User: What surface does this nanobody cover on its target, large ribosomal subunit protein uL24 from a PVC group bacterium?

Reply: It covers strands and neighbouring loops where leucines and small residues lie among lysines and arginines. The structures and binding outcomes here are all computed, and none has been measured.

User: Here are the sequences, numbered sequentially rather than by an antibody scheme.

Target: MKMHVKRGDTVLVLSGADAGKTGKVLQVFPSQARAIVEGIRQVTRHLRKSQDYPKGAIIKKEAPLHVSKLKRQASAAKSVPPRPEKKAK

Starting nanobody: QVQLVESGGGLVQTGGSLRLSCAASGRTSGLYFMGWFRQAPGKEREFVSSINLNLDVPFYANSVKGRFTISRDNAKNTVYLQMNSLKAEDTAVYYCAATDYGYIDSRREEGYDYWGQGTQVTVSS

Backbone model:
Amino acid sequence: MKMHVKRGDTVLVLSGADAGKTGKVLQVFPSQARAIVEGIRQVTRHLRKSQDYPKGAIIKKEAPLHVSKLKRQASAAKSVPPRPEKKAK
Amino acid sequence: QVQLVESGGGLVQTGGSLRLSCAASGRTSGLYFMGWFRQAPGKEREFVSSINLNLDVPFYANSVKGRFTISRDNAKNTVYLQMNSLKAEDTAVYYCAATDYGYIDSRREEGYDYWGQGTQVTVSS
Repeated sequence: MKMHVKRGDTVLVLSGADAGKTGKVLQVFPSQARAIVEGIRQVTRHLRKSQDYPKGAIIKKEAPLHVSKLKRQASAAKSVPPRPEKKAK
Repeated sequence: QVQLVESGGGLVQTGGSLRLSCAASGRTSGLYFMGWFRQAPGKEREFVSSINLNLDVPFYANSVKGRFTISRDNAKNTVYLQMNSLKAEDTAVYYCAATDYGYIDSRREEGYDYWGQGTQVTVSS
């Protein structure tokens, strides 16, 4: 399976609901040609009480997307400072 | 650090065309995205188009797909918006925006740090 993205890459989302957004690849699934990208395809999960979540939880998790929707952006310059959290409208 | 100057706005009849230009100056070598937003009277400013300058990949709002084309001058830090088949609802002040930050949603104004003064586009019937 050829993969043009790997964990740690910055990618641009080319199509779908997140087209025009960038993110860091968190995980790749070569056999499925899919990847999990930070901040992309976030779905809300309602977790019941358990040992890991004694009070339950509402969490957001990235769903995998096909790598054909991704293009690797050149590595960000090291000197680009971390951006503060963006203001909500 | 980065200054943006729009030009090319004006009055045009429906079905007509205009080309907007946005010239960037200053510390432009690190720009990752440039884009166009517009604001009609009484409405929120909205996304029109953006381009990833690293990959030369354009994006468009659904309302302008097929009618507008964003492009760039290879030798200059200038981005163009070719607007064809103009409609009355395209009447707005058009703003150029840019950012040197590569981790954004290029369709949202919050991702952009540098803005031009805006240029008026008026489409009359």

Each mutant builds on the parent, the best design so far. Would Ile104Val with Arg107Phe be a step backward?

Reply: No, a predicted step forward, and this mutant becomes the parent. In CDR3, Val104 keeps isoleucine's backbone hydrogen bonds with target Thr22. Arg107 bonds to the backbone of target Ala17 and Ala19, whereas Phe107 lies against Ala19 and Gly20. Such small residues may suit a flat ring, though neither mutation is isolated.

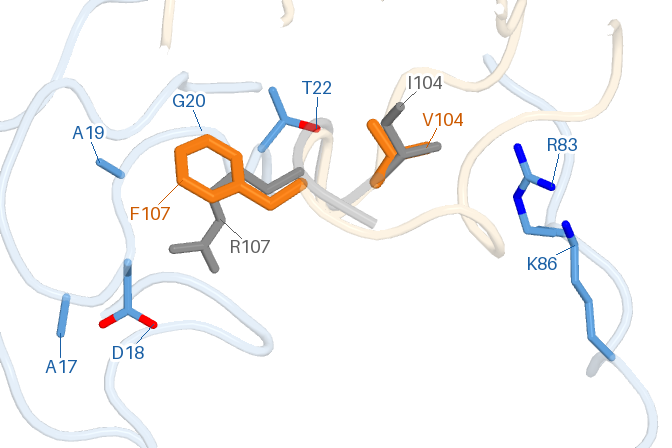
Ile104Val and Arg107Phe near target Ala19, Gly20 and Thr22, with old side chains gray, new ones orange and target residues blue. The close-ups each come from a single predicted structure, whose polar contacts are dashed; the text follows the consensus of the predictions, so the two can differ.

User: Rate Gly102Ala with Tyr112Lys as positive, negative or null for affinity.

Reply: Strongly negative, by prediction, with no reliable bound structure. In the parent's CDR3, Gly102 bonds through its backbone to target Thr22, while Tyr112 has no lasting contact. Lysine might disturb the loop's shape, but the contacts cannot assign blame.

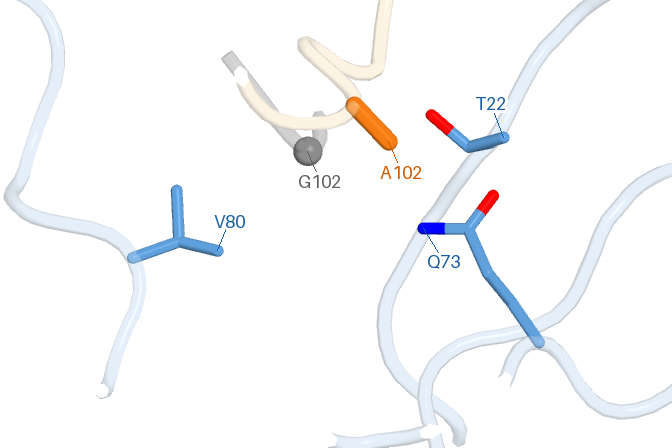
Gly102Ala laid onto the parent's pose, near target Thr22 and Gln73.

User: Could Tyr32Gln with Phe59Leu boost binding?

Reply: No, predicted binding falls sharply, and the mutant cannot be placed with confidence. Tyr32 in CDR1 rests on target Gln73, and Phe59 in CDR2 spans target Leu12, Leu14, Ala19 and Gly20. Losing both rings probably leaves these surfaces poorly covered.

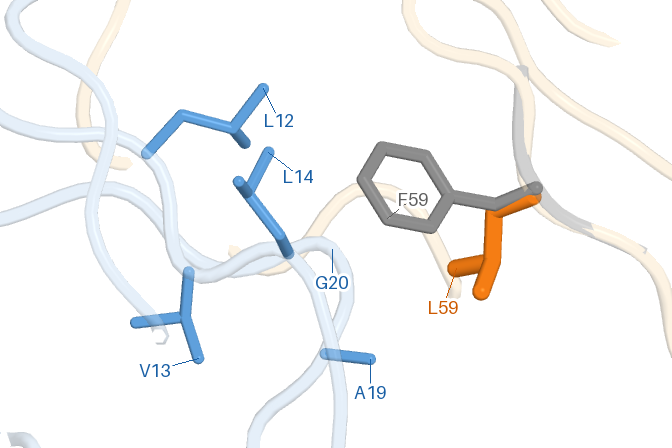
Phe59Leu laid onto the parent's pose, near target Leu12, Leu14, Ala19 and Gly20.

User: Would Tyr103Lys with Gly111Arg set the binder back?

Reply: Yes, modelled binding worsens greatly, leaving no dependable pose. In the parent, Tyr103 bonds to target Thr10 and also touches Gly23, Lys24 and Val80, while Gly111's backbone bonds to target Arg83. Two new positive charges near Lys24 and Arg83 may be repelled.

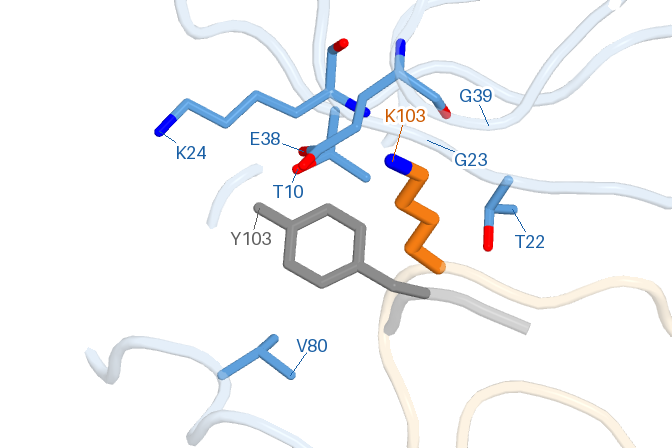
Tyr103Lys laid onto the parent's pose, near target Thr10, Gly23 and Lys24.

User: How does Ser106Ile with Glu109Gln rate for affinity?

Reply: Very negative, in the prediction, and the docking becomes uncertain. Ser106 bonds to the backbone of target Gly20 through both its backbone and its hydroxyl, while Glu109 only grazes target Lys89. Isoleucine may be too bulky here, though the lost negative charge could also matter.

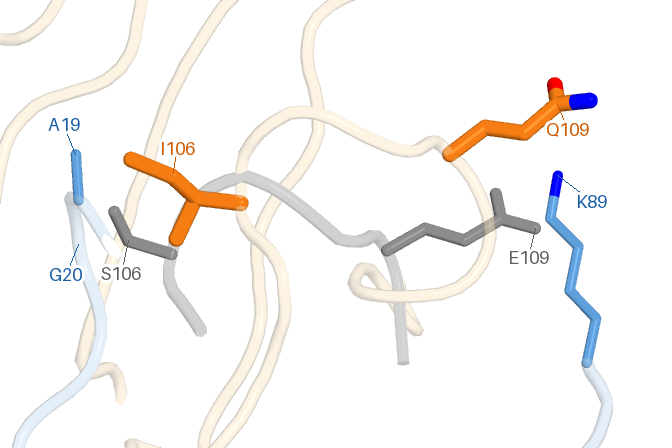
Ser106Ile and Glu109Gln with target Ala19, Gly20 and Lys89.

User: Could Asn52His with Gly102Ala strengthen binding?

Reply: Yes, it is predicted to, and this becomes the parent. In CDR2, His52 keeps asparagine's contact with target Leu12 and hydrogen bond to Gln73, and now also packs against Gln73, which the binder's Asn54 stops touching. Ala102 retains the backbone bond to target Thr22. Alanine therefore fits here, suggesting that Lys112 caused the earlier loss or that His52 compensates.

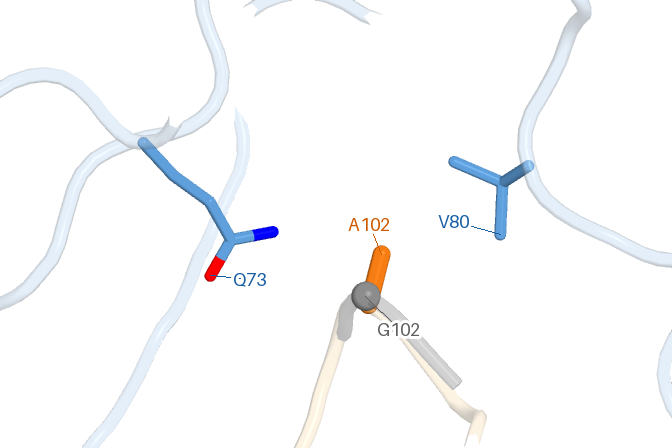
Gly102Ala near target Gln73 and Val80.

User: Would Leu55Val with Val104Ile be a step backward?

Reply: Yes, computed binding worsens. Leu55 in CDR2 reaches target Leu12, Lys71, Arg72 and Gln73, but the shorter valine reaches only Lys71. Ile104 keeps the same bonds to target Thr22, so the lost packing is the likelier cause.

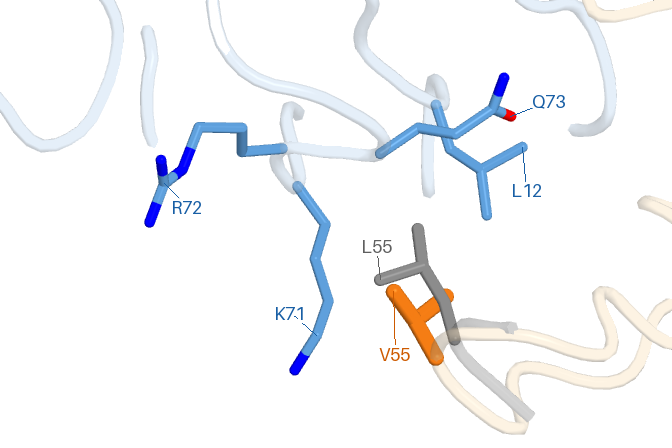
Leu55Val near target Leu12, Lys71, Arg72 and Gln73.

User: Is Ser106Val positive, negative or null?

Reply: Null, by prediction, so the parent stays. Valine keeps the backbone pairing with target Gly20 and replaces the hydroxyl's bond with packing. The binder's Phe59 loses target Leu14 and its Phe107 loses target Ala19, yet the changes seem to balance.

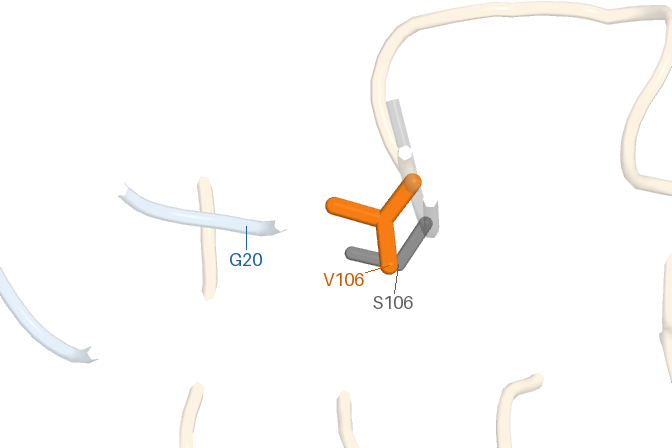
Ser106Val beside target Gly20.

User: Could Asp105Ser boost binding?

Reply: No, it is expected to reduce binding drastically, and no convincing complex emerges. Asp105 in CDR3 lies against target Lys21. No salt bridge is modelled, but serine is shorter and neutral, so it may lose both packing and attraction to this basic surface.

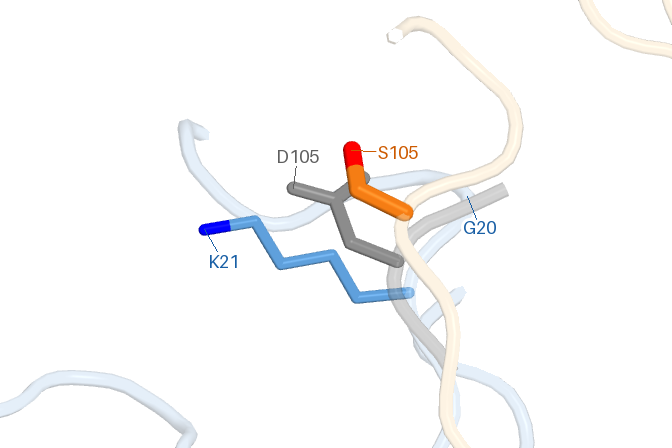
Asp105Ser near target Gly20 and Lys21.

User: Would Phe59Tyr with Asp105Asn be a setback?

Reply: Yes, predicted binding weakens. Tyr59 gains a hydrogen bond to the backbone of target Val13 but loses Leu14. Asn105 still touches target Lys21, without aspartate's charge. Either the added hydroxyl or the missing charge could be responsible.

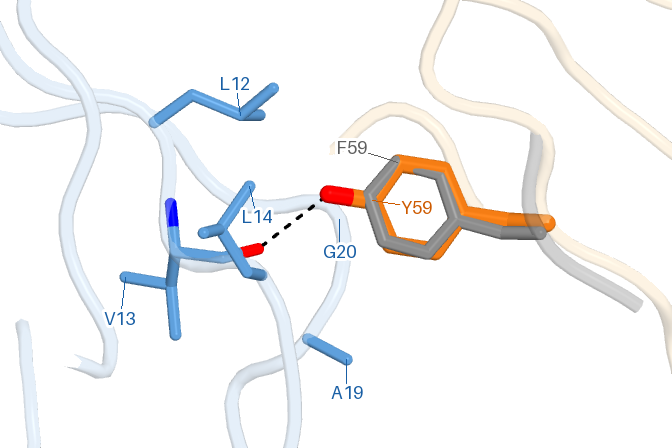
Phe59Tyr near target Leu12, Val13 and Leu14.

User: Rate Ser106Asp for affinity.

Reply: Heavily negative, as modelled, with no trustworthy pose. Serine and valine both sit against target Gly20. Aspartate would probably press a negative charge toward a backbone carbonyl, so the target's many basic residues do not make acid welcome everywhere.

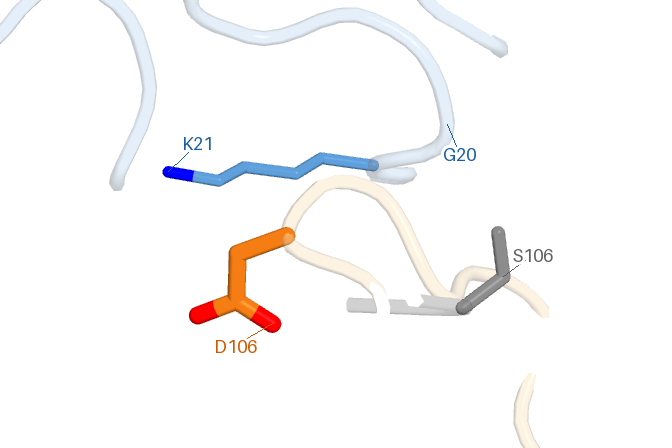
Ser106Asp laid onto the parent's pose, near target Gly20 and Lys21.

User: Could Phe59Trp with Ala102Ser improve binding?

Reply: No, predicted binding drops steeply. Trp59 keeps target Leu12 and Gly20 but loses Leu14 and Ala19. Ser102 adds a backbone bond to target Gln73 alongside the one to Thr22. The larger ring seems to fit poorly, although serine may contribute to the loss.

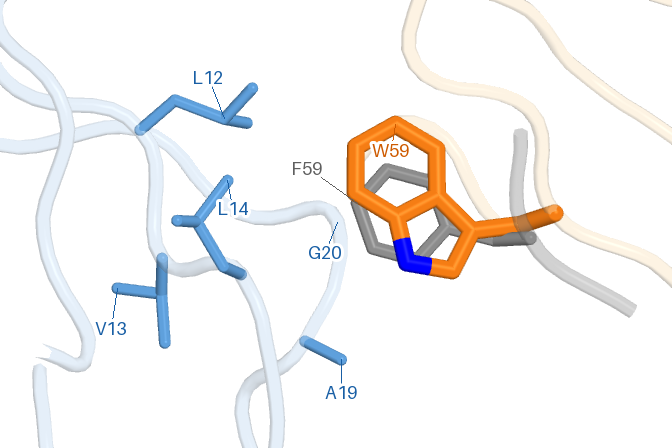
Phe59Trp near target Leu12, Leu14, Ala19 and Gly20.

User: Would Tyr103Ile be a step backward?

Reply: No, a computed step forward, making this the parent. Isoleucine keeps target Gly23 but gives up tyrosine's bond to Thr10 and packing on Thr10 and Lys24. Elsewhere, the binder's Tyr32 gains target Ala76 and its Leu55 loses target Arg72. These contacts do not explain the gain, though a branched residue may favor the loop's extended shape.

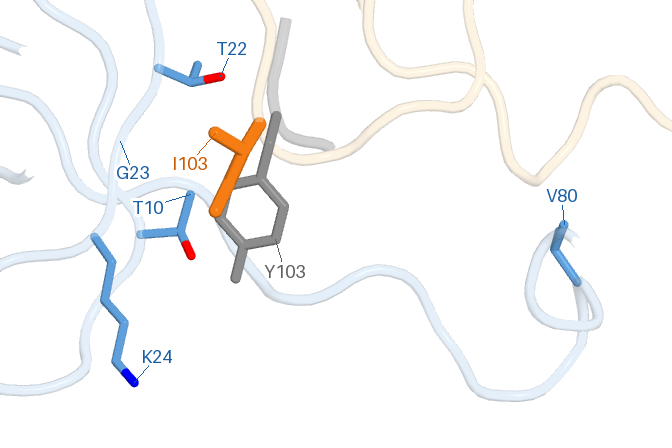
Tyr103Ile near target Thr10, Gly23 and Lys24.

User: Is Gly30Ile with Ser106Val positive, negative or null?

Reply: Negative, the prediction says. Gly30 in CDR1 brushes target Val80, whereas Ile30 finds no stable partner. Val106 again trades a hydrogen bond for packing on target Gly20. The binder's Ile103 gains target Thr22, but its Tyr32 and Phe59 lose target Ala76 and Leu14, respectively. Valine alone was neutral in the previous parent, so suspicion falls on Ile30.

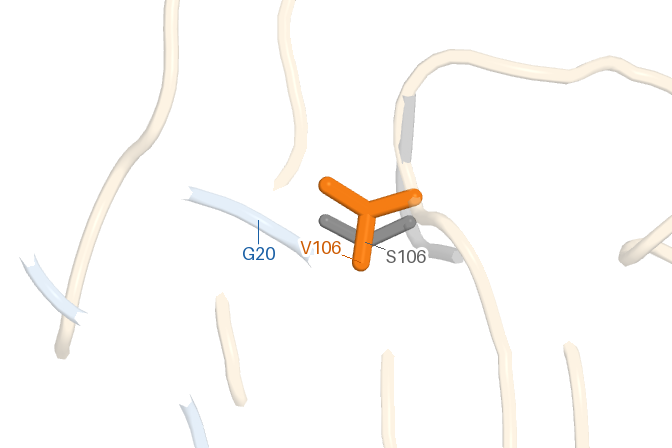
Ser106Val beside target Gly20.

User: Could Tyr32Leu with Phe59Thr boost binding?

Reply: No, expected binding is far weaker, and the pose is unresolved. The parent's Tyr32 covers target Gln73 and Ala76, and its Phe59 covers the patch around target Leu12 and Leu14. Smaller side chains probably cannot fill in, but their separate costs are unknown.

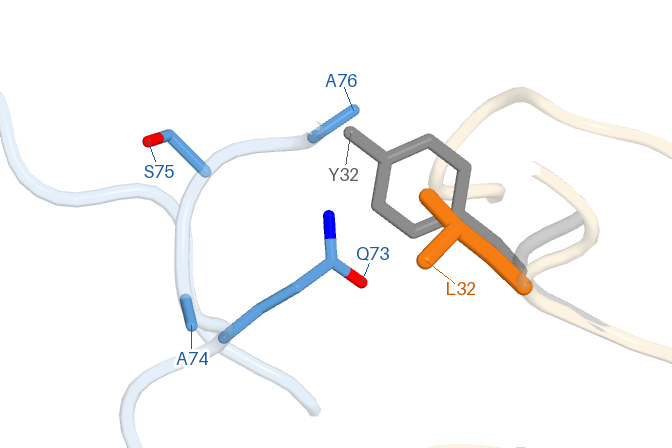
Tyr32Leu laid onto the parent's pose, near target Gln73 and Ala76.

User: Would Phe59Ile with Asp100Glu set the design back?

Reply: Yes, modelled binding worsens severely. Ile59 retains only target Gly20 from phenylalanine's patch, and the binder's Phe107 loses target Ala19 and Gly20. In CDR3, Glu100 keeps the salt bridge to target Arg83 but not aspartate's packing against it. The uncovered hydrophobic patch seems the larger problem.

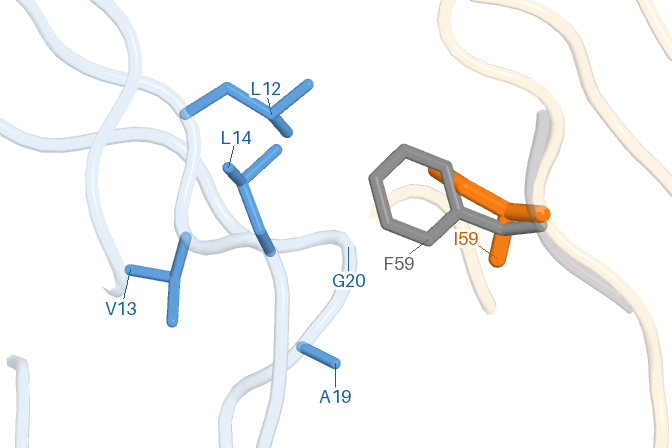
Phe59Ile near target Leu12, Leu14, Ala19 and Gly20.

User: Rate Ser29Phe with Phe33Tyr.

Reply: Strongly negative for predicted affinity. In CDR1, Phe29 packs against target Val80, which serine only skims. Tyr33 keeps target Thr22 and bonds to the backbone of Gly20, but loses Leu12. Accommodating the hydroxyl may pull the ring off that leucine, though Phe29 could share the blame.

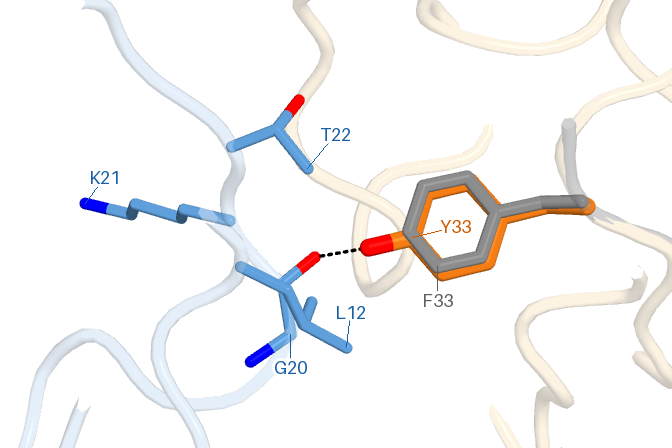
Phe33Tyr near target Leu12, Gly20 and Thr22.

User: Could Tyr32Phe with Tyr101Lys strengthen binding?

Reply: No, predicted binding stays level, and the parent is kept. Phe32 still rests on target Gln73 and Ala76, so the hydroxyl looks dispensable. Tyr101 in CDR3 bonds to target Arg83 and packs on Arg83 and Lys86, while Lys101 makes no persistent contact. That loss either costs little or is offset by Phe32.

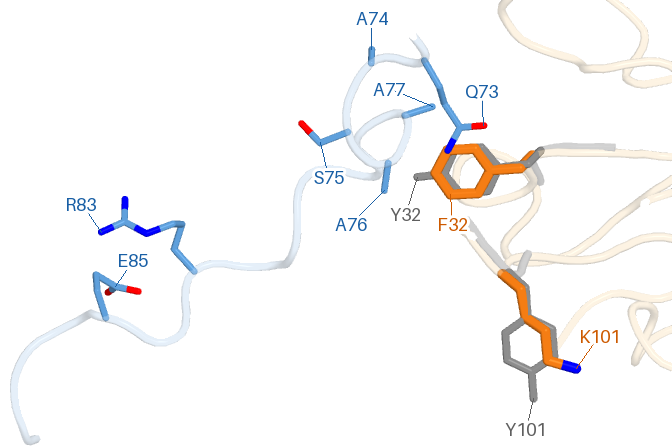
Tyr32Phe and Tyr101Lys near target Gln73, Ala76 and Arg83.

User: Would Tyr32Arg with His52Gly be a step backward?

Reply: Yes, a large predicted one, with no credible binding pose. Both parent rings touch target Gln73, and His52 also bonds to it and contacts target Leu12. Glycine presumably leaves a gap, while arginine brings positive charge to an already basic target.

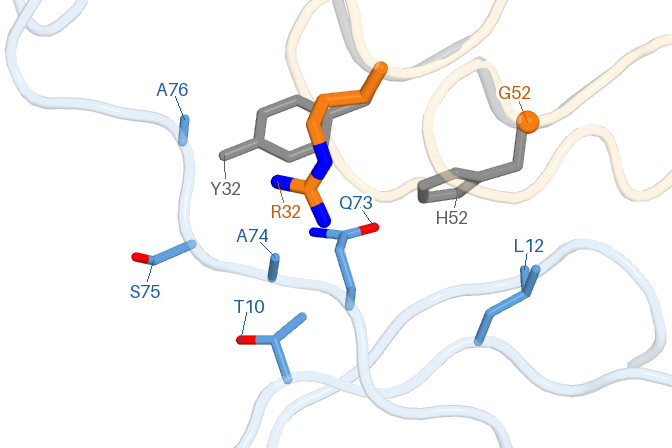
Tyr32Arg and His52Gly laid onto the parent's pose, near target Leu12, Gln73 and Ala76.

User: Which design comes out best overall?

Reply: The one carrying Asn52His, Gly102Ala, Tyr103Ile, Ile104Val and Arg107Phe. Its predicted binding is far better than the starting nanobody's, with moderate confidence in the modelled interface.

Final nanobody: QVQLVESGGGLVQTGGSLRLSCAASGRTSGLYFMGWFRQAPGKEREFVSSIHLNLDVPFYANSVKGRFTISRDNAKNTVYLQMNSLKAEDTAVYYCAATDYAIVDSFREEGYDYWGQGTQVTVSS

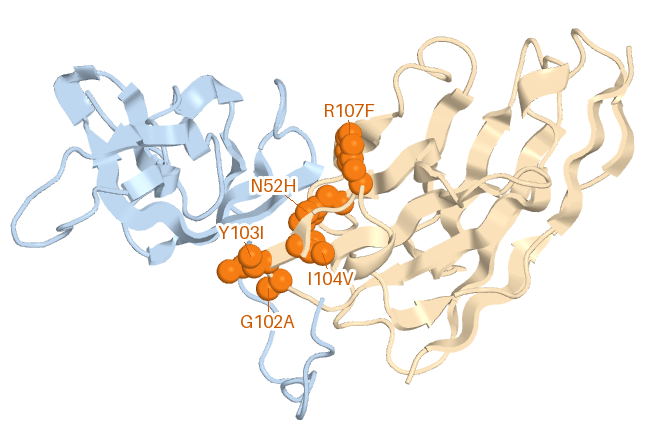
The whole final complex, with the target pale blue, the binder pale orange and side chains that differ from the start as orange spheres.

User: What does this target want from a binder?

Reply: The predictions favor hydrophobic cover for target Leu12, Leu14, Ala19 and Gly20, supplied by the binder's Phe33, Leu55, Val57, Phe59 and Phe107. Every mutant replacing Phe59 fares worse, although each carries a second mutation. Around target Gln73, they favor an aromatic ring at binder position 32 and histidine at 52, the latter gained together with Ala102.

They also favor CDR3 backbone bonds from positions 102, 104 and 106 to target Thr22 and Gly20, with isoleucine at 103 and a small, uncharged residue at 106. The binder's Asp105 belongs beside target Lys21, and its Asp100 and Asp113 pair with target Arg83.

The clearest things to avoid are serine at binder position 105 and aspartate at 106, each very costly alone in the predictions. Paired mutations also caution against shortening Leu55, adding hydroxyls to Phe33 or Phe59, and placing positive charge at 32, 103, 111 or 112.